Interviewer: Which surface does the binder cover?

Designer: A patch of strands and loops on an AA1-like domain-containing protein from Coniochaeta, mixing exposed aromatic rings with polar and charged groups. All structures and binding changes here are computed, and none is measured in a lab.

Interviewer: The target is: MHLPTILPTLALLLTTASAAVIQRQNDPHVLDFRTWGSSDCGQDNQGIWTFTESDVTGECKHFADYGVVVNSLSLVSLTQPSNHTLQVFWSDDCDSMDYHFPTPDRSCFAPPEGINLKAFRIN

The starting nanobody, our first reference, is numbered sequentially: QVQLQESGGGLVQAGGSLRLSCVASGRIDDDYFFVWFRQAPGKERKFVAAINVRGTLYAESVKGRFTISRDNAKNTVHLQMNSLKPEDTAVYYCHSFNPYTNEHYWGKGTQVTVSS

Structure prediction before any mutation:
């Protein structure tokens, strides 16, 4: 119990520290986007949303679950080379045709007048 | 496994037409989205058109000029490009994804060059 337990415990601590360092270094950045409560990317700046490879699941994510009402969005960066795309929706259903693929050039996107962005997916 | 292959690119004079094809091989069902993107030299890759079983969607810059369609019998998606302009010059990529399985695929691209 004492010698084998000490060796596995020490190895686990060393392995855990090495694994944690490798894990952080192996989670590359994918994209950033910014959202606004206004429709012109000018007012009610809600901050930058940052995603890494471990965050990219293809899951439909709803802005309301994060406590925001989004009326405009810009794709700030997309790490190159990338096979990923950002899809933003003005319906709650990520399989509708009410969506846009923002370009990573910081251009402002807003949905049709009187409608907010409801959901997003990273493919 | 899905594999995508584009064809139909080439050189065309402004005002002309081209028809791009994207042949999908492997298991394809109604859940798949098919998307055309394009990338001009030194620019970011941009959305052109999309199709699934629910309908079609177009970038504003191509509405009325481009038509996306799907031939299920041949597992092929087409992009009919009319009234071509020099600014349509790009590599055109076929992209497909299934949002329920998180599978996504890209073709290798086909060059479209529109001369003035």
């Amino acid at each position: 119990m004492h010698l084998p337990t000490i060796l596995p415990t020490l190895a686990l601590l060393l392995t855990t520290a090495s694994a944690a360092v490798i894990q952080r270094q192996n989670d590359p950045h994918v994209l950033d986007f910014r959202t606004w409560g206004s429709s012109d990317c000018g007012q009610d700046n809600q901050g930058i949303w940052t995603f890494t490879e471990s965050d990219v699941t293809g899951e439909c994510k709803h802005f309301a679950d994060y406590g925001v009402v989004v009326n405009s969005l810009s794709l700030v960066s997309l790490t190159q080379p990338s096979n990923h795309t950002l899809q933003v929706f003005w319906s709650d259903d990520c399989d509708s045709m009410d969506y846009h693929f923002p370009t990573p050039d910081r251009s402002c996107f807003a949905p049709p007048e009187g409608i907010n962005l409801k959901a997003f997916r990273i493919n | 496994q899905v594999q995508l292959q584009e064809s139909g690119g080439g050189l065309v004079q402004a005002g002309g037409s081209l028809r791009l094809s994207c042949v999908a091989s492997g298991r394809i069902d109604d859940d798949y989205f098919f998307v055309w993107f394009r990338q001009a030299p030194g620019k970011e890759r941009k959305f052109v058109a999309a199709i699934n079983v629910r309908g079609t969607l177009y970038a504003e810059s191509v509405k009325g000029r481009f038509t996306i369609s799907r031939d299920n019998a041949k597992n092929t998606v087409h992009l009919q490009m009319n009234s071509l302009k020099p600014e349509d010059t790009a590599v055109y990529y076929c992209h497909s994804f299934n949002p329920y399985t998180n599978e996504h695929y890209w073709g290798k691209g086909t060059q479209v060059t529109v001369s003035s």

What happens with Gly55Arg, Pro99Arg and Thr101Glu?

Designer: Predicted affinity decreases. Binder Gly55 only grazes target Met97, Pro99 grazes target Gly58 and Arg121, and Thr101 has no steady partner. With three new charges, the variant has no reliable placement.

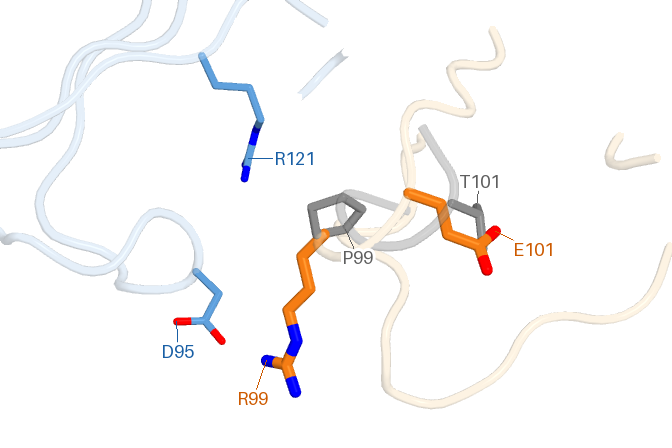
Pro99Arg and Thr101Glu overlaid on the reference pose by target Asp95 and Arg121, with old side chains gray, new ones orange and target residues blue. Dashes in these pictures mark polar contacts in a single prediction; the text follows the consensus of the predictions, so the two can differ.

Interviewer: And just Gly55Arg and Pro99Arg?

Designer: Predicted affinity decreases again, so the glutamate isn't needed for a loss. The pose stays uncertain, and either arginine could be responsible.

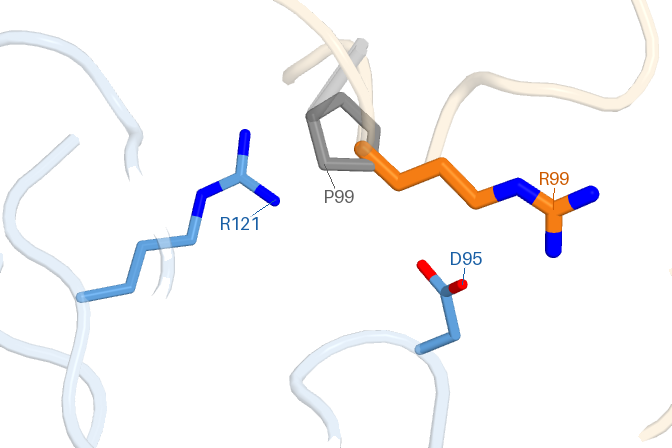
Pro99Arg near target Asp95 and Arg121.

Interviewer: What about Arg54Tyr, Thr56Val and Phe97Tyr?

Designer: They lower predicted affinity, leaving no trustworthy pose. In the reference, binder Arg54 forms a salt bridge with target Asp95, Thr56 brushes target Met97, and Phe97 rests against target Gln87 and Asn123. Tyrosine cannot supply arginine's charge, which may contribute.

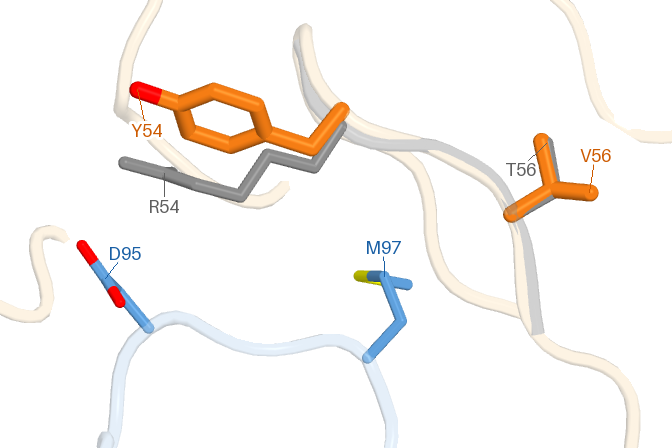
Arg54Tyr and Thr56Val on the reference pose, with target Asp95 and Met97.

Interviewer: Thr56Gln with Leu57Asp?

Designer: Predicted affinity decreases, and the docking is unclear. Binder Leu57 lies against target Tyr99 in the reference. A short, negative aspartate is probably a poor partner for that ring.

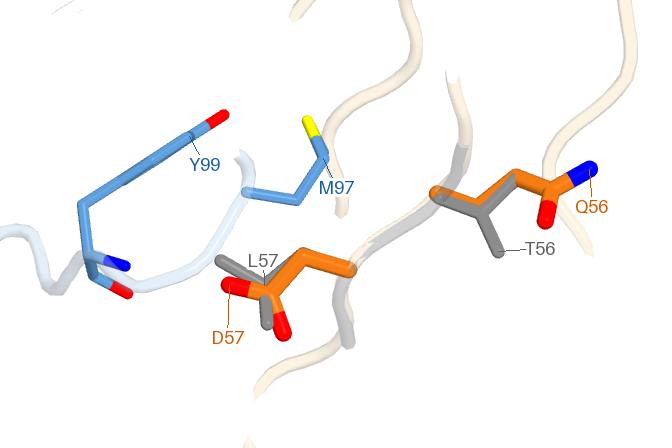
Leu57Asp and Thr56Gln on the reference pose, with target Met97 and Tyr99.

Interviewer: How do Phe33Tyr, Thr56Arg and Asn102Tyr fare?

Designer: There is a decrease in predicted affinity. Binder Phe33 normally contacts target Asp95 and Tyr99, while Asn102 hydrogen-bonds to the backbone of target Thr57. All three swaps add bulk, but without a dependable pose, crowding is only a guess.

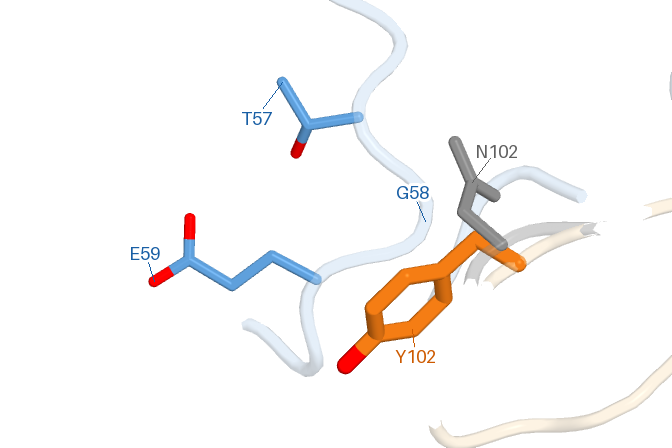
Asn102Tyr on the reference pose, with target Thr57, Gly58 and Glu59.

Interviewer: Thr56Met and Leu57Tyr?

Designer: Predicted affinity falls. Larger side chains might seem suited to target Met97 and Tyr99, but no convincing complex emerges to explain the result.

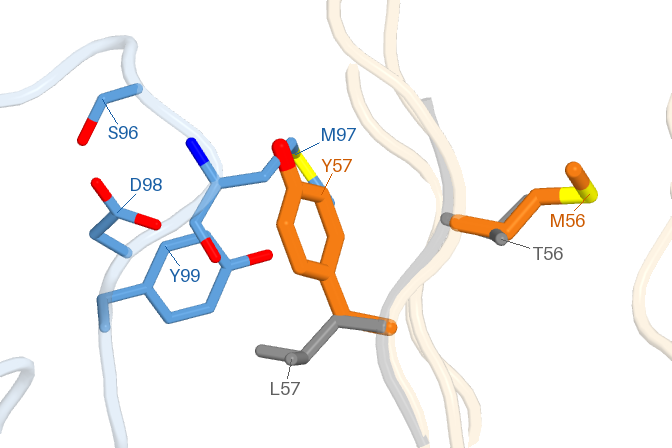
Leu57Tyr and Thr56Met on the reference pose, with target Met97 and Tyr99.

Interviewer: What do Leu57Lys, Asn102Pro and His104Thr do?

Designer: Predicted affinity increases greatly, and this variant becomes the reference. Binder Lys57 keeps leucine's contact with target Tyr99 and adds hydrogen bonds to the backbone of target Met97 and Tyr99. Lysine offers both a greasy stem and a polar tip, which plausibly suits this spot. Pro102 trades a hydrogen bond for packing against target Thr57, and Thr104 keeps histidine's partners, target Asn83 and Asn123.

Elsewhere, binder Arg54 gains contact with target Ser96 and Met97, and binder His95 hydrogen-bonds to target Thr85. The three swaps share the credit.

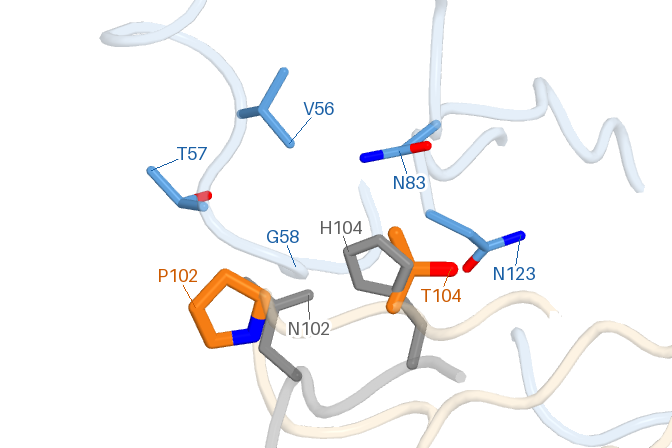
Asn102Pro and His104Thr, with target Thr57, Asn83 and Asn123.

Interviewer: From there, Phe33Tyr, Arg54Ile and Lys57Trp?

Designer: Predicted affinity decreases sharply, with no settled pose. Reference Arg54 forms salt bridges with target Asp93 and Asp95, which isoleucine cannot do. Tryptophan also removes lysine's charged tip, so two likely anchors go together.

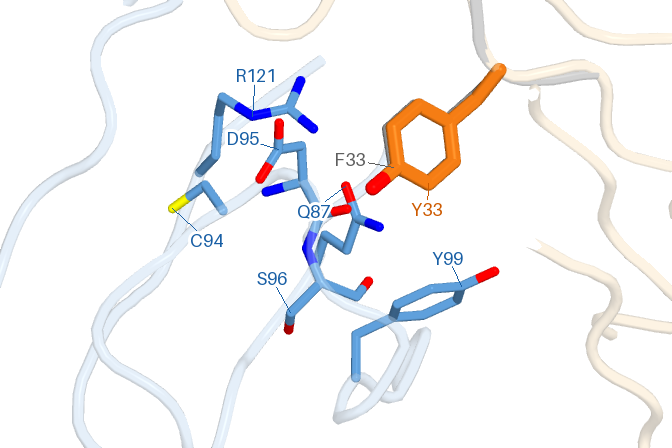
Phe33Tyr on the reference pose, with target Asp95 and Tyr99.

Interviewer: Gly55Asp, Lys57Gly and Pro99Tyr?

Designer: These bring a large decrease in predicted affinity. Binder Asp55 now meets target Met97, and binder Tyr99 leans on target Asp95 and makes a backbone hydrogen bond to target Arg121. But Gly57 loses lysine's bonds and packing, and binder Arg54 loosens its hold on target Asp95 and Ser96. The losses apparently outweigh the gains.

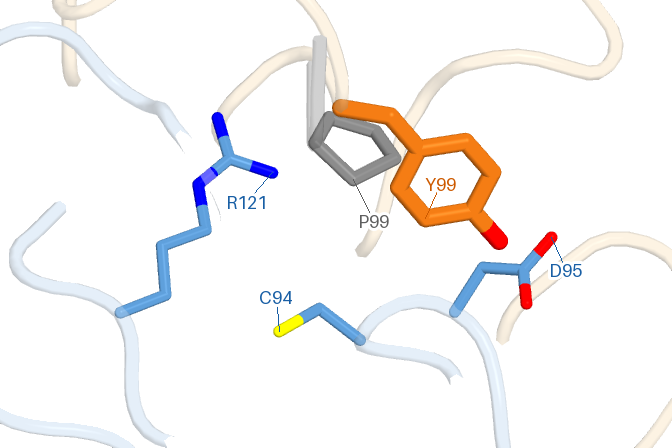
Pro99Tyr, with target Cys94, Asp95 and Arg121.

Interviewer: And Gly55Asn, Phe97Leu and Pro99Leu?

Designer: Predicted affinity drops steeply, and the binder's position is unresolved. In this reference, binder Phe97 sits against target Phe101 and Asn123. Leucine may cover them less well than a flat ring, though the other swaps could matter too.

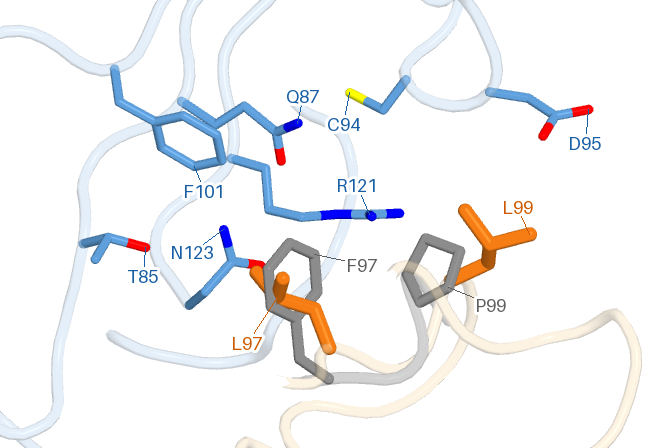
Phe97Leu and Pro99Leu, with target Phe101, Arg121 and Asn123.

Interviewer: Phe33Trp with Thr104Leu?

Designer: Predicted affinity decreases greatly, without a credible pose. Tryptophan may be too large beside target Asp95 and Tyr99, and leucine puts a purely greasy group by target Asn83 and Asn123.

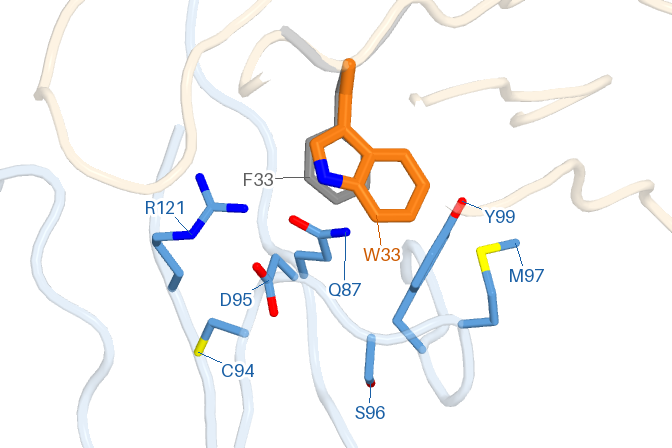
Phe33Trp on the reference pose, with target Asp95 and Tyr99.

Interviewer: What about Phe97Glu and Pro102His?

Designer: The decrease in predicted affinity is large, and the arrangement is uncertain. Glutamate would replace the ring touching target Phe101 with a charge, while histidine removes proline's rigidity beside target Thr57. Either could hurt.

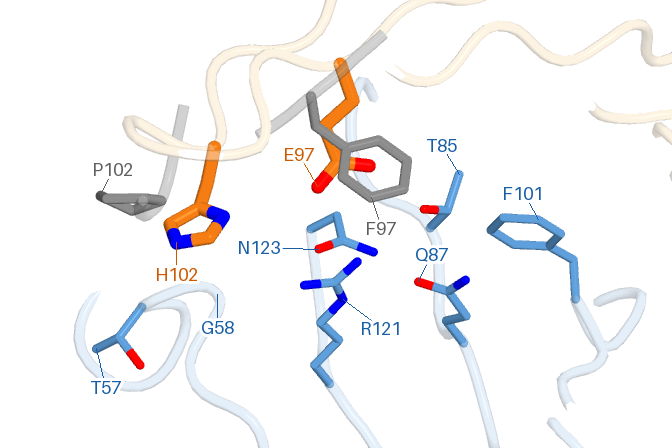
Phe97Glu and Pro102His, with target Thr57, Phe101 and Asn123.

Interviewer: Phe33Tyr, Asn98Ser and Pro99Val?

Designer: Predicted affinity decreases, despite new contacts. Binder Tyr33 hydrogen-bonds to the backbone of target Cys94. Ser98 makes a backbone hydrogen bond to target Arg121 and Val99 presses against it, where both predecessors only skimmed it. However, binder Tyr33 no longer packs against target Asp95, and Tyr100 loses its hydrogen bond there, which may cost more.

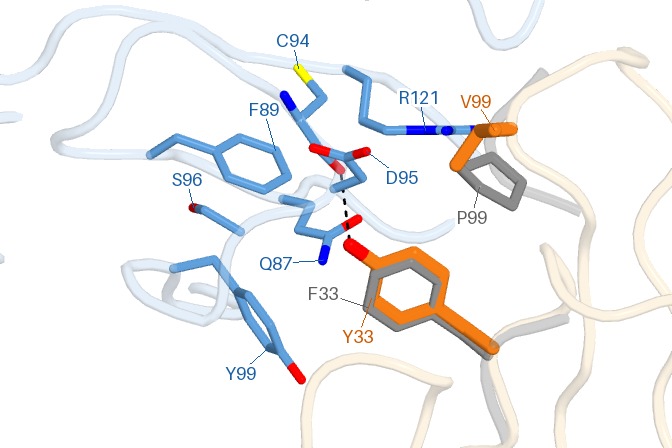
Phe33Tyr and Pro99Val, with target Cys94, Asp95 and Arg121.

Interviewer: How about Lys57Leu, Glu103Asp and Thr104His?

Designer: Predicted affinity decreases markedly, and no clear pose remains. Binder Glu103 has no steady partner, and the other swaps restore starting residues. That suggests Lys57, Thr104 or both matter to the earlier gain; leucine's side chain cannot hydrogen-bond to the target backbone.

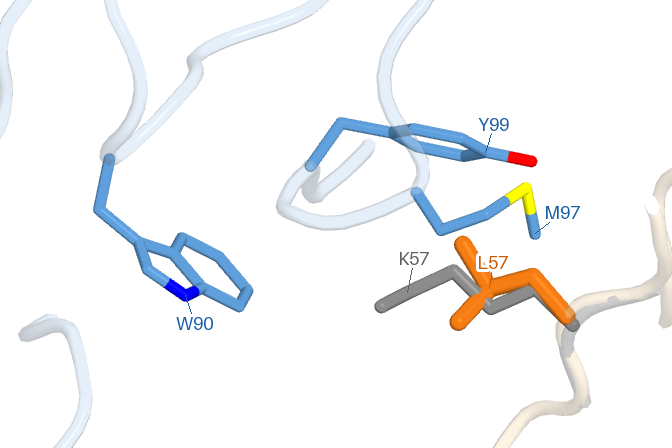
Lys57Leu on the reference pose, with target Trp90, Met97 and Tyr99.

Interviewer: Phe33Tyr with Gly55Ser?

Designer: Predicted affinity falls a long way. Binder Ser55 gains contact with target Met97, but Tyr33 keeps only target Tyr99, and binder Arg54 leaves target Ser96. These modest shifts don't explain so large a loss.

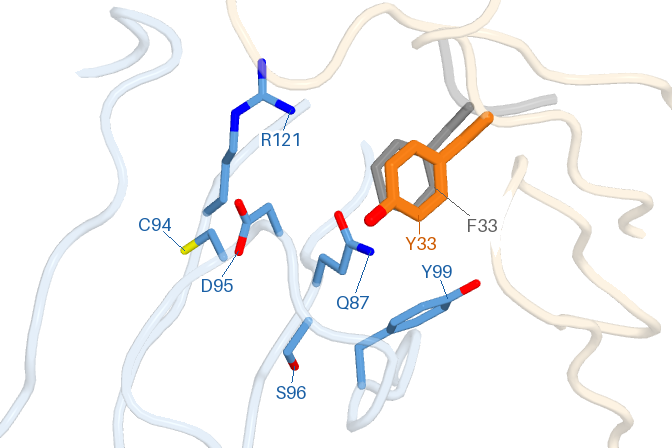
Phe33Tyr, with target Asp95, Ser96 and Tyr99.

Interviewer: Asn52Asp, Arg54Gly and Tyr100Asp?

Designer: They decrease predicted affinity substantially. Binder position 52 stays marginal, but Gly54 gives up the salt bridges to target Asp93 and Asp95, and Asp100 loses tyrosine's hydrogen bond to target Asp95. Adding negative charge near this acidic loop probably compounds the loss.

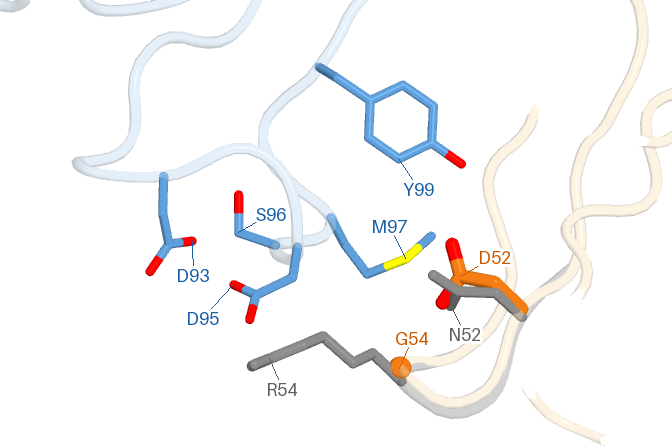
Arg54Gly and Asn52Asp, with target Asp93, Asp95 and Met97.

Interviewer: And His95Asn with Pro99Arg?

Designer: Predicted affinity increases, making this the reference. Binder Asn95 loses histidine's hydrogen bond to target Thr85, and Arg54 loses contact with target Ser96. But where proline made only glancing contacts, binder Arg99 forms a salt bridge with target Asp95 and a backbone hydrogen bond to target Arg121. That pairing is a plausible source of the gain, though it isn't isolated. The earlier Pro99Arg variants carried Gly55Arg on the starting design, so context seems to matter.

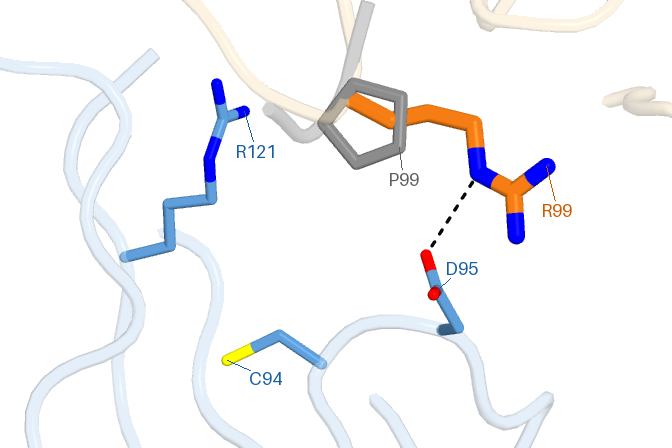
Pro99Arg, with target Cys94, Asp95 and Arg121.

Interviewer: Which design is best overall?

Designer: This one, carrying Leu57Lys, His95Asn, Pro99Arg, Asn102Pro and His104Thr. Its predicted affinity is far above the start's, and its modelled interface is confident.

Its sequence is: QVQLQESGGGLVQAGGSLRLSCVASGRIDDDYFFVWFRQAPGKERKFVAAINVRGTKYAESVKGRFTISRDNAKNTVHLQMNSLKPEDTAVYYCNSFNRYTPETYWGKGTQVTVSS

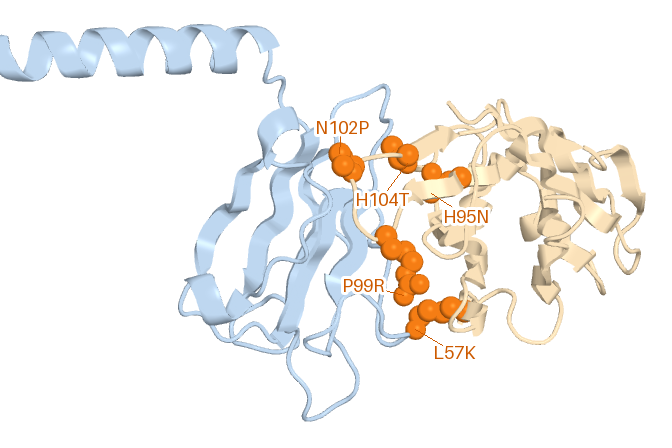
The final complex, with the target pale blue, the binder pale orange and side chains that differ from the start as orange spheres.

Interviewer: So what does this target want?

Designer: The predictions favor positive and hydrogen-bonding groups around target Asp95, supplied by binder Arg54, Arg99 and Tyr100, with Lys57 reaching the backbone of target Met97 and Tyr99. They favor hydrophobic cover for the target's rings: binder Phe33 on Tyr99, and binder Val35, Phe37, Phe47 and Phe97 on Phe101. Compact binder Pro102 fits by target Val56 and Thr57, Thr104 and Trp106 meet target Asn83, and binder residues 98, 99 and 101 make backbone hydrogen bonds to target Arg121.

They disfavor removing the charges at binder 54 and 57, adding acids near target Asp95, enlarging Phe33, or replacing Gly55 or Phe97. Those swaps always come with others, so each warning is an inference.